Engineer: The target is a C1q domain-containing protein from Helicoidea, possibly just one domain of it: MLLTAVISLGLLSLVHGQCALKTVAFTAALSHSQTVDNNQVVVYDNTITNHGLGYDNKTGIFTAPAEGFFLFHLHLLKTKNQEAWLELFHNDDLIVSAYAQNSTQFDAAGNSVILWVMAGDRVDIRAHRLSGLFGKPDELYTTFSGHYVGAKS

The starting minibinder is: SKEKEEDIALAIELGVSALEQLPGSASITVIYSNKDYSITVKATKTVDKDGNATYSAEVTLVEKN

Predicted starting complex, target first:
Amino acid sequence: MLLTAVISLGLLSLVHGQCALKTVAFTAALSHSQTVDNNQVVVYDNTITNHGLGYDNKTGIFTAPAEGFFLFHLHLLKTKNQEAWLELFHNDDLIVSAYAQNSTQFDAAGNSVILWVMAGDRVDIRAHRLSGLFGKPDELYTTFSGHYVGAKS
Amino acid sequence: SKEKEEDIALAIELGVSALEQLPGSASITVIYSNKDYSITVKATKTVDKDGNATYSAEVTLVEKN
């Protein structure tokens, strides 16, 4: 059964104090430009942060070390004269996409999602078709990141 | 279904909390799935010319089976 509803929320002011729970967080980037073909996983080789050791910079795969909600971000800068079409997968399910059309200039795209994952679930970025991704050491243009944001009560 | 209502409310809260940290109009998707159902919340923040923020959420529930 499919049920869809739209809820308008007023101006909210939230007061909360919380202890930090254990943190899982990663940020990885491309250290050099790459072309990634259909169904290939983008391997972000430059690990900036990998708290909880869920991200593997040899495979490009995040494996969730704990169950919960995670916020994921993907950002790309496409190379000149190519397109980039990246897809975030949770296990084998397509979740969100980022697309920058072929043009003579650099261009950027990105997307974000909050997603419930089980411990051991995989999250990775795959190219839908041939994609040109720009990367440079220490300039962090094309990135994949995620962090734990909460559990069910 | 109290459990579904609680899951929907939590997904909305997470989406709104993420949007509150951003300085302008934006949207974010929150997805929760288990063996029985899937919830997708598309939360939207709209900031007017005076800097006033309003929020809305589109909730989709899909039952499995």
């Amino acid at each position: 059964m499919l049920l869809t509803a739209v809820i308008s929320l007023g101006l909210l002011s939230l007061v909360h104090g919380q202890c930090a729970l254990k943190t899982v967080a990663f940020t990885a980037a491309l250290s050099h430009s790459q072309t990634v073909d259909n169904n290939q996983v983008v391997v972000y080789d430059n690990t900036i942060t990998n708290h909880g050791l869920g991200y593997d910079n040899k495979t490009g795969i995040f494996t969730a070390p704990a169950e919960g909600f995670f916020l994921f971000h993907l950002h790309l800068l496409k190379t000149k004269n190519q397109e980039a079409w990246l897809e975030l997968f949770h296990n084998d399910d397509l979740i969100v996409s980022a697309y920058a059309q072929n043009s003579t200039q650099f261009d950027a795209a990105g997307n974000s999602v909050i997603l419930w994952v089980m411990a051991g679930d995989r999250v990775d970025i795959r190219a839908h078709r041939l994609s040109g991704l720009f990367g440079k050491p220490d300039e962090l243009y094309t990135t994949f990141s995620g962090h734990y944001v909460g559990a069910k009560s | 279904s109290k459990e579904k209502e609680e899951d929907i409310a939590l997904a909305i809260e997470l989406g709104v909390s993420a949007l509150e940290q951003l300085p302008g109009s934006a949207s974010i998707t929150v997805i929760y799935s288990n063996k029985d159902y899937s919830i997708t919340v598309k939360a939207t923040k709209t900031v007017d010319k005076d800097g006033n923020a309003t929020y809305s959420a589109e909730v989709t529930l899909v039952e499995k089976n």

Analyst: Every structure and effect discussed here comes from computer prediction rather than measurement.

Engineer: Gly15, in the binder's helix, grazes target Ile114. What does G15S do?

Analyst: It is expected to reduce affinity sharply. Ser15 makes no steady target contact. There may be too little room here for even a small side chain.

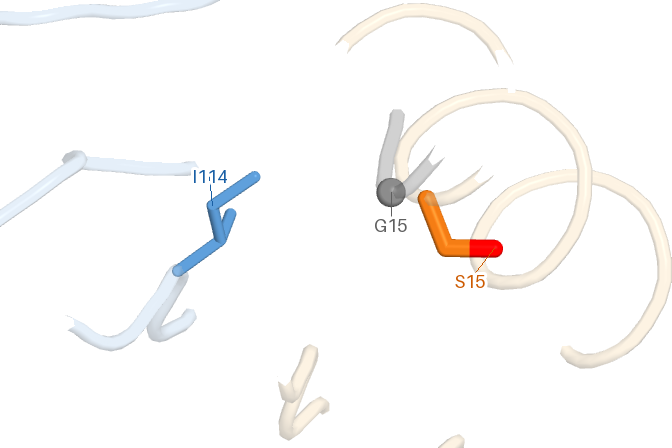
G15S beside target Ile114, with the old side chain gray, the new one orange and target residues blue. Dashes in these pictures mark polar contacts in a single prediction; the description keeps to bonds found in a majority of the models.

Engineer: And T60L? Thr60, on the binder's third strand, lightly touches target Leu2, Leu3 and Thr4.

Analyst: The ranking hardly moves, so the parent stays. The pose shifts, Leu60 has no lasting contact, and binder Leu14 loses target Ile114. Threonine's light contacts seem dispensable.

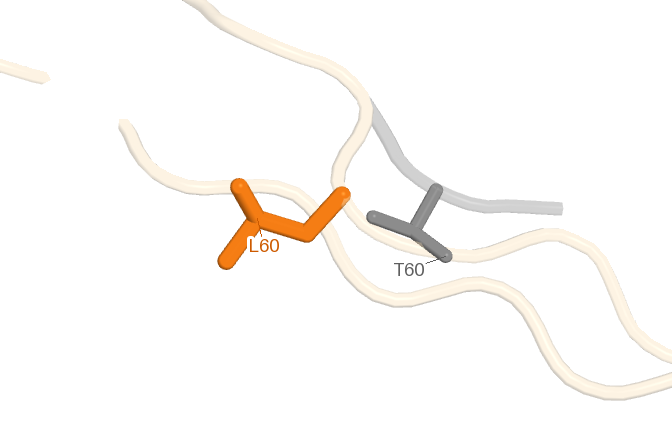
T60L, with the old binder laid onto the new pose and no target residue close enough to draw.

Engineer: What about Y32F/A53G? Tyr32, on the first strand, rests against target Phe69, Trp116 and Lys152 and hydrogen-bonds to that lysine. Third-strand Ala53 has no steady partner.

Analyst: This variant ranks far lower, and its placement on the target is uncertain. Phenylalanine lacks the hydroxyl and glycine may loosen the strand, but the effects can't be separated.

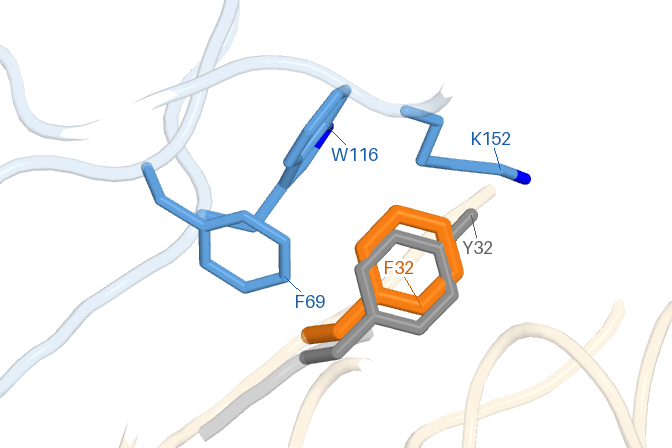
Y32F with target Phe69, Trp116 and Lys152.

Engineer: In the helix, Asp7 forms a salt bridge with target Lys152, while third-strand Glu63 pairs its backbone with target Met1. How does D7N/E63K fare?

Analyst: A large drop in affinity is predicted, with no reliable pose. Asparagine can't supply the bridge's negative charge, which may matter, though the charge reversal at 63 could contribute too.

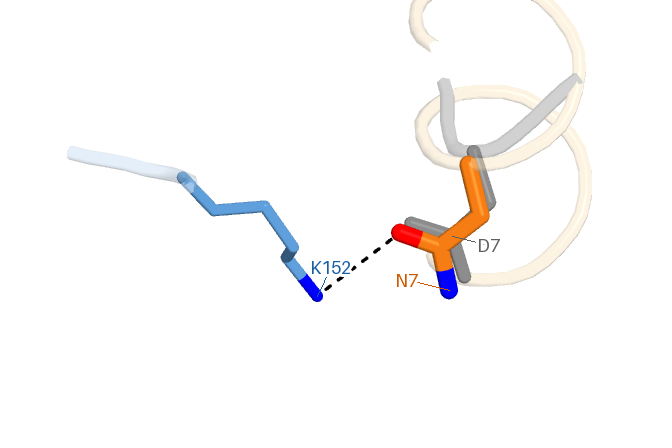
D7N with target Lys152.

Engineer: Take I28V/S56T. First-strand Ile28 leans on target Ile114, and third-strand Ser56 brushes target Ile7, Ser8 and Leu9.

Analyst: It ranks lower. The pose moves, with Val28 still reaching Ile114 and Thr56 holding nothing steadily. The smaller valine may fill its hydrophobic space less well.

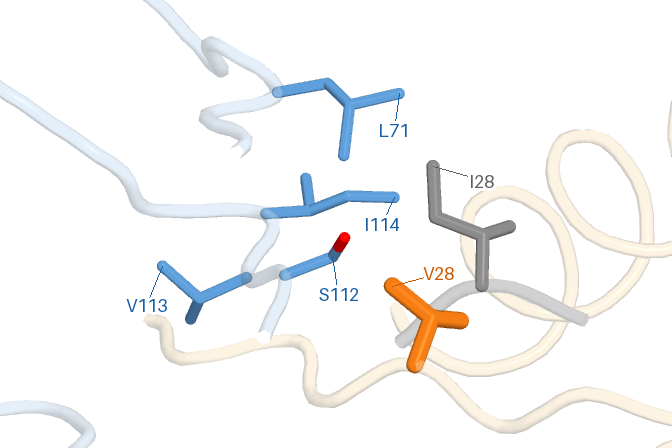
I28V among target Leu71, Ser112, Val113 and Ile114.

Engineer: L14K/E20R alters the helix. Binder Leu14 sits against target Phe69 and Ile114, and Glu20 skims the target's Leu12 and Leu14. What happens?

Analyst: Predicted affinity falls steeply. Lys14 keeps only Phe69, Arg20 has no steady contact, and binder Glu3 loses its salt bridge to target Lys152. A charge probably suits this oily patch poorly.

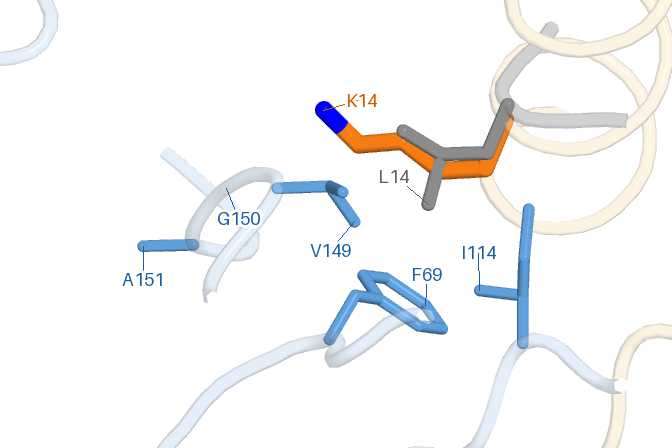
L14K with target Phe69, Ile114, Val149, Gly150 and Ala151.

Engineer: How about D7E/A57G? Asp7 has its bridge to target Lys152, and third-strand Ala57 shares a backbone hydrogen bond with target Ile7.

Analyst: The pair ranks much lower. Glu7 keeps the bridge, and binder Val30 gains target Phe69 in a shifted pose, but Gly57 loses the backbone bond. Flexible glycine may weaken the strand pairing, though the longer acid could share the blame.

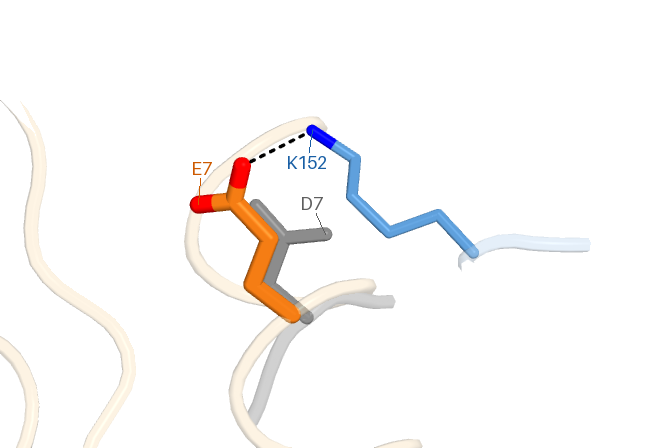
D7E with target Lys152.

Engineer: First-strand Thr29 contacts target Val113 and bonds to the backbone of target Ile114. What comes of T29L?

Analyst: It is expected to enhance affinity, and it becomes the parent. Leu29 keeps the backbone bond but has no steady packing with Val113, so the contacts don't explain the gain. Leucine may simply suit the hydrophobic surroundings better.

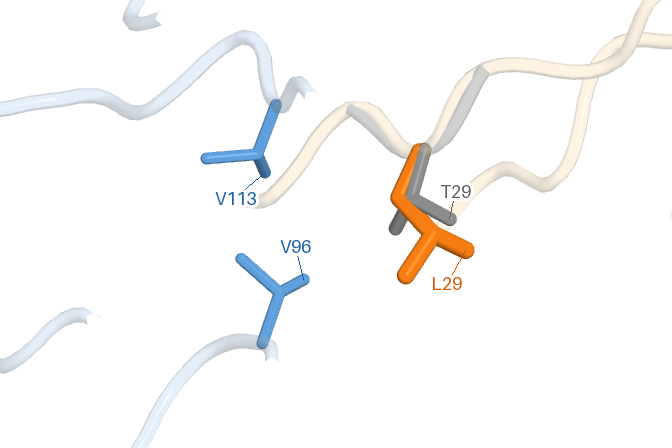
T29L near target Val96 and Val113.

Engineer: And A18E/Y32S? Ala18, in the helix, just reaches target Ile114. Tyr32 has its contacts with target Phe69, Trp116 and Lys152.

Analyst: The variant falls far below the parent and has no trustworthy pose. Serine gives up the aromatic ring, while glutamate brings charge near a hydrophobic residue. Either could be costly.

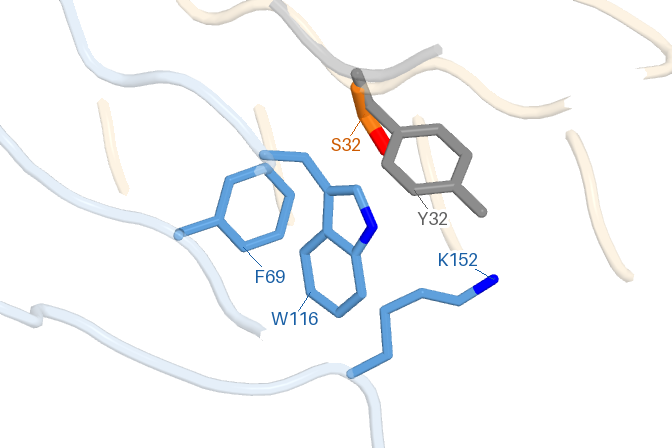
Y32S with target Phe69, Trp116 and Lys152, the variant laid onto the earlier design's pose.

Engineer: Neither Leu22, in a binder loop, nor first-strand Ala26 touches the target steadily. What does L22I/A26Y give?

Analyst: A higher-ranking design, so both changes carry forward. Tyr26 lightly meets target Asn111 and Ser112, Ile22 still has no steady contact, and binder Leu14 loses target Ile114. The tyrosine may extend the interface, but its share isn't isolated.

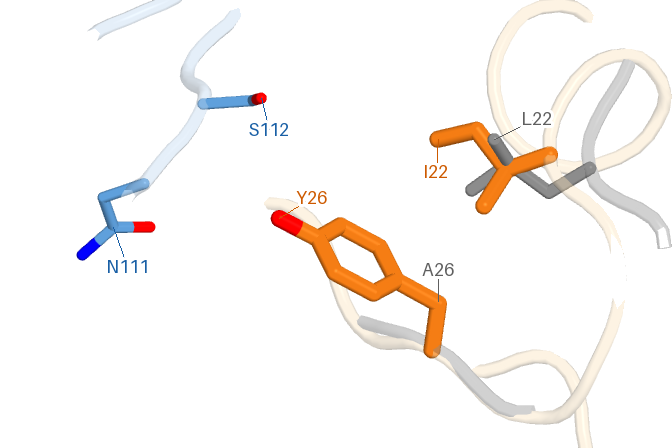
A26Y and L22I with target Asn111 and Ser112, the old binder laid onto the new pose.

Engineer: Binder Leu14 now rests on target Phe69, which Tyr32 also touches along with Trp116 and Lys152. What about L14M/Y32V?

Analyst: That is expected to reduce affinity greatly. Met14 adds target Val149, but Val32 retains only Phe69. Binder Glu3 also loses Lys152, and Ile28 loses target Ser112. Valine is probably too short to replace the ring, although methionine may contribute.

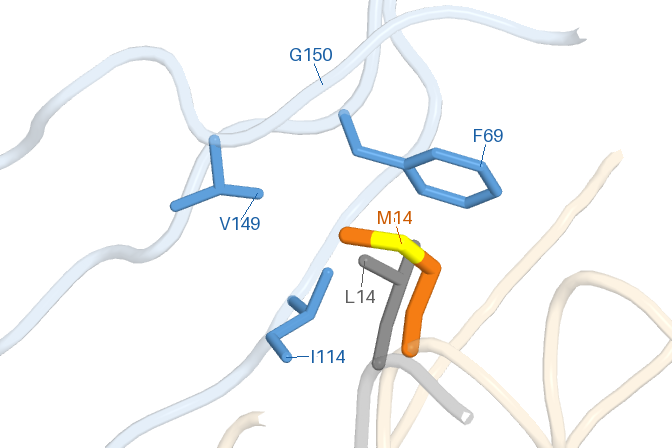
L14M with target Phe69, Ile114, Val149 and Gly150.

Engineer: Consider E13D/N34D. Helix residue Glu13 grazes the target's Leu14, and first-strand Asn34 grazes target Lys152.

Analyst: Predicted affinity is essentially unchanged, and the parent stands. Asp13 has no steady contact, and Asp34 only brushes Lys152. An acid near the lysine apparently adds little without a salt bridge.

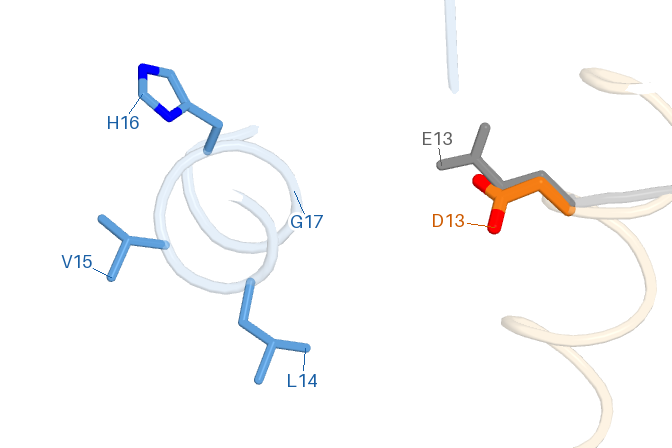
E13D near target Leu14, Val15, His16 and Gly17.

Engineer: Ala11, in the helix, has no steady partner, while third-strand Glu58 lies against target Thr4 and Val6. How does A11L/E58T do?

Analyst: It ranks higher and takes over as parent. Leu11 reaches target Phe69, Thr58 has no steady contact, and Tyr32 loses its hydrogen bond to target Lys152, so that bond seems expendable. Fuller cover of Phe69 is a plausible reason, though threonine may also favor the strand.

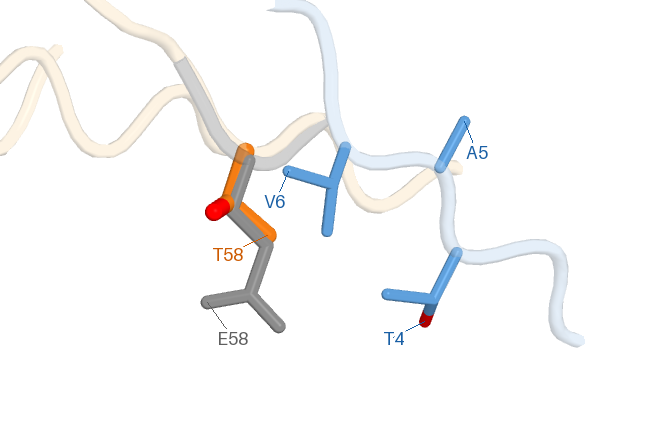
E58T beside target Thr4, Ala5 and Val6.

Engineer: And E20F/L61V? In this parent, Glu20 makes no lasting contact, and third-strand Leu61 only skims target Met1.

Analyst: This is expected to reduce affinity. The pose shifts and neither new residue engages the target steadily. The contacts offer no clear explanation.

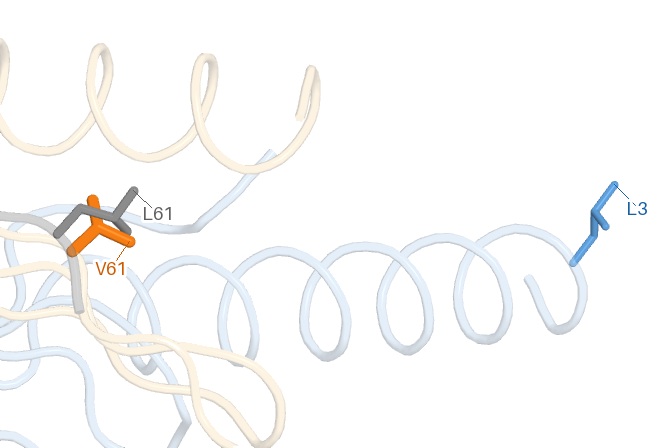
L61V near target Leu3.

Engineer: What of L11P/E63S? Leu11 touches target Phe69, and Glu63 now lacks a steady partner.

Analyst: It ranks far lower. Pro11 still meets Phe69, Ser63 contacts and backbone-bonds to target Met1, and Tyr32 regains its hydrogen bond. However, binder Tyr26 loses its packing and hydrogen bond with target Ser112, and Ile28 loses target Val113. Proline likely distorts the helix.

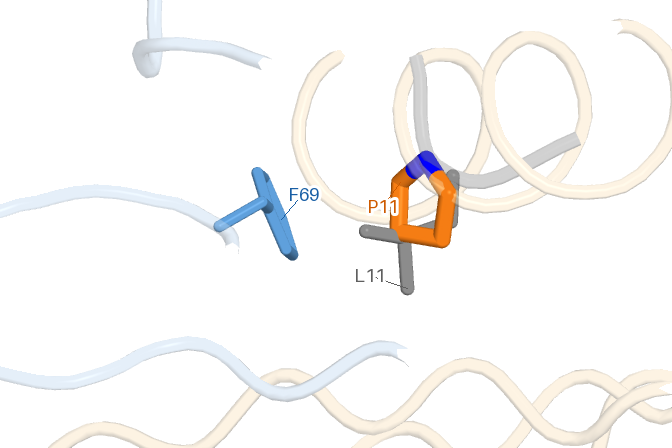
L11P with target Phe69.

Engineer: Leu10, in the helix, lies against target Phe69 and Lys152, and third-strand Tyr55 brushes target Leu9. What does L10Y/Y55I do?

Analyst: Predicted affinity declines. Tyr10 keeps both contacts and adds target Ala151, hydrogen-bonding to its backbone, while binder Leu14 regains target Ile114. Ile55 has no steady contact, and the pose shifts. The added contacts may come at the expense of overall fit.

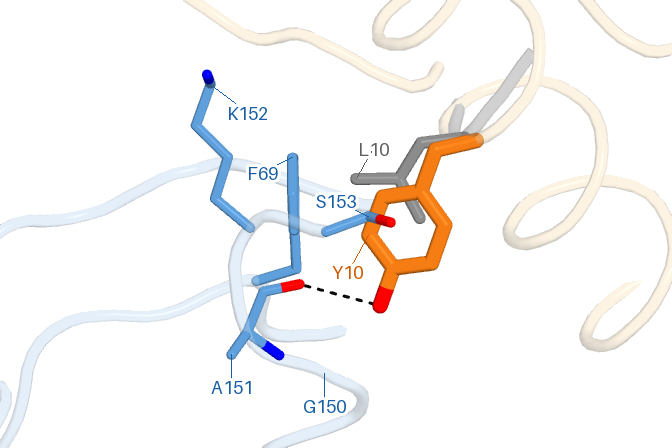
L10Y with target Phe69, Gly150, Ala151, Lys152 and Ser153.

Engineer: How about E13A/L14I? Glu13 now holds nothing steadily, and binder Leu14 sits on target Phe69.

Analyst: The variant drops well down the ranking, a large loss. Ile14 touches both Phe69 and target Ile114, and Ala13 has no steady contact, but binder Ile28 loses target Val113. Isoleucine branches close to the backbone and may fit this helix less well, though alanine's part is unknown.

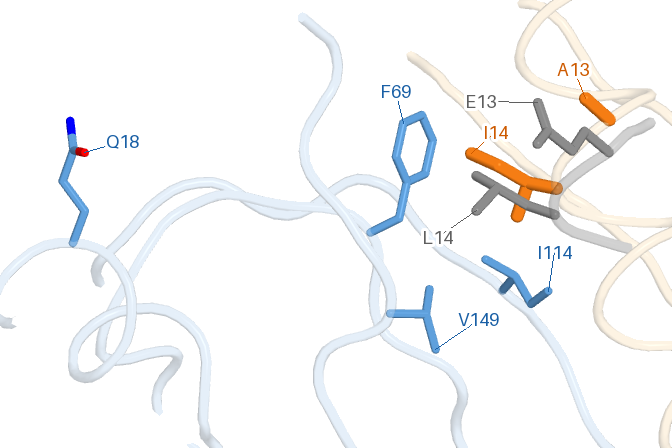
L14I and E13A with target Gln18, Phe69, Ile114 and Val149.

Engineer: In L10I/A18G, the old Leu10 contacts target Phe69 and Lys152, and Ala18 grazes target Leu71 and Ile114. What is the result?

Analyst: It is expected to reduce affinity markedly. Ile10 keeps only Phe69 and Gly18 has no steady contact, although Tyr32 recovers its hydrogen bond in the shifted pose. Both new residues favor helices less, which may unsettle this face.

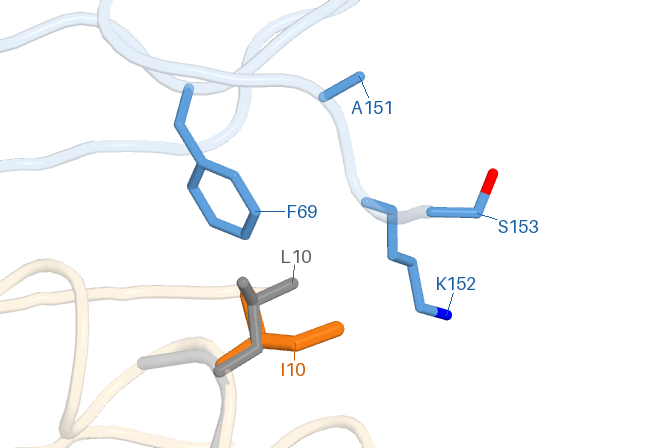
L10I with target Phe69, Ala151, Lys152 and Ser153.

Engineer: Third-strand Val59 lightly touches target Leu3. What about V59Y?

Analyst: It ranks about level with the parent, which is kept. The pose moves and Tyr59 finds no steady partner, so the extra bulk seems to add nothing.

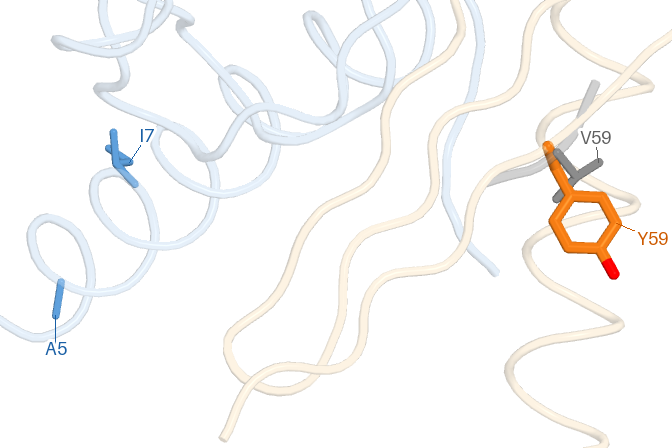
V59Y near target Ala5 and Ile7.

Engineer: Which design is best overall, and what does this target want?

Analyst: The best carries A11L/L22I/A26Y/T29L/E58T. It ranks far above the start and has a confidently predicted interface: SKEKEEDIALLIELGVSALEQIPGSYSILVIYSNKDYSITVKATKTVDKDGNATYSATVTLVEKN

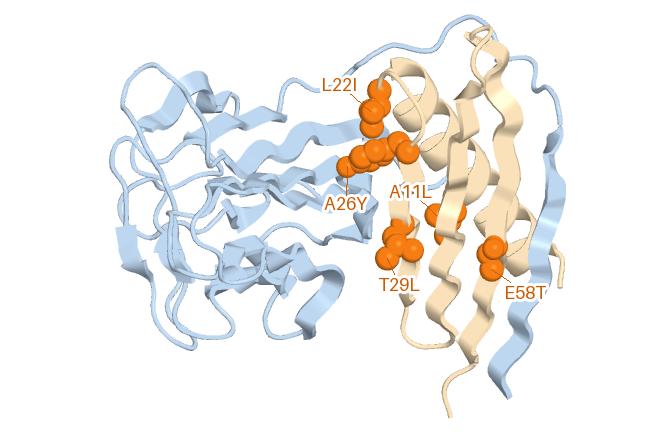
The final complex, with the target pale blue, the binder pale orange and side chains that differ from the start as orange spheres.

Analyst: The predictions favor a binder strand paired with the target's strand, with Leu29 bonding to the backbone of Ile114, and Ile31 to those of Ile114 and Trp116. Hydrophobic binder side chains at 28, 30 and 31 cover target Val113, Ile114 and Leu115. Tyr26 hydrogen-bonds to target Ser112, and Tyr32 spans target Phe69, Trp116 and Lys152.

On the helix, they favor leucines at 10, 11 and 14 around target Phe69, small residues at 15 and 18, and an acid at 7 facing target Lys152. Binder Val16 also meets target Leu12. The third strand holds no steady contacts in the final model.

They argue against serine at 15, and suggest avoiding replacements for Tyr32 or Leu14, proline in the helix, new glycines and charges against the hydrophobic patch. Most of that evidence comes from paired changes, so the role of each position remains an inference.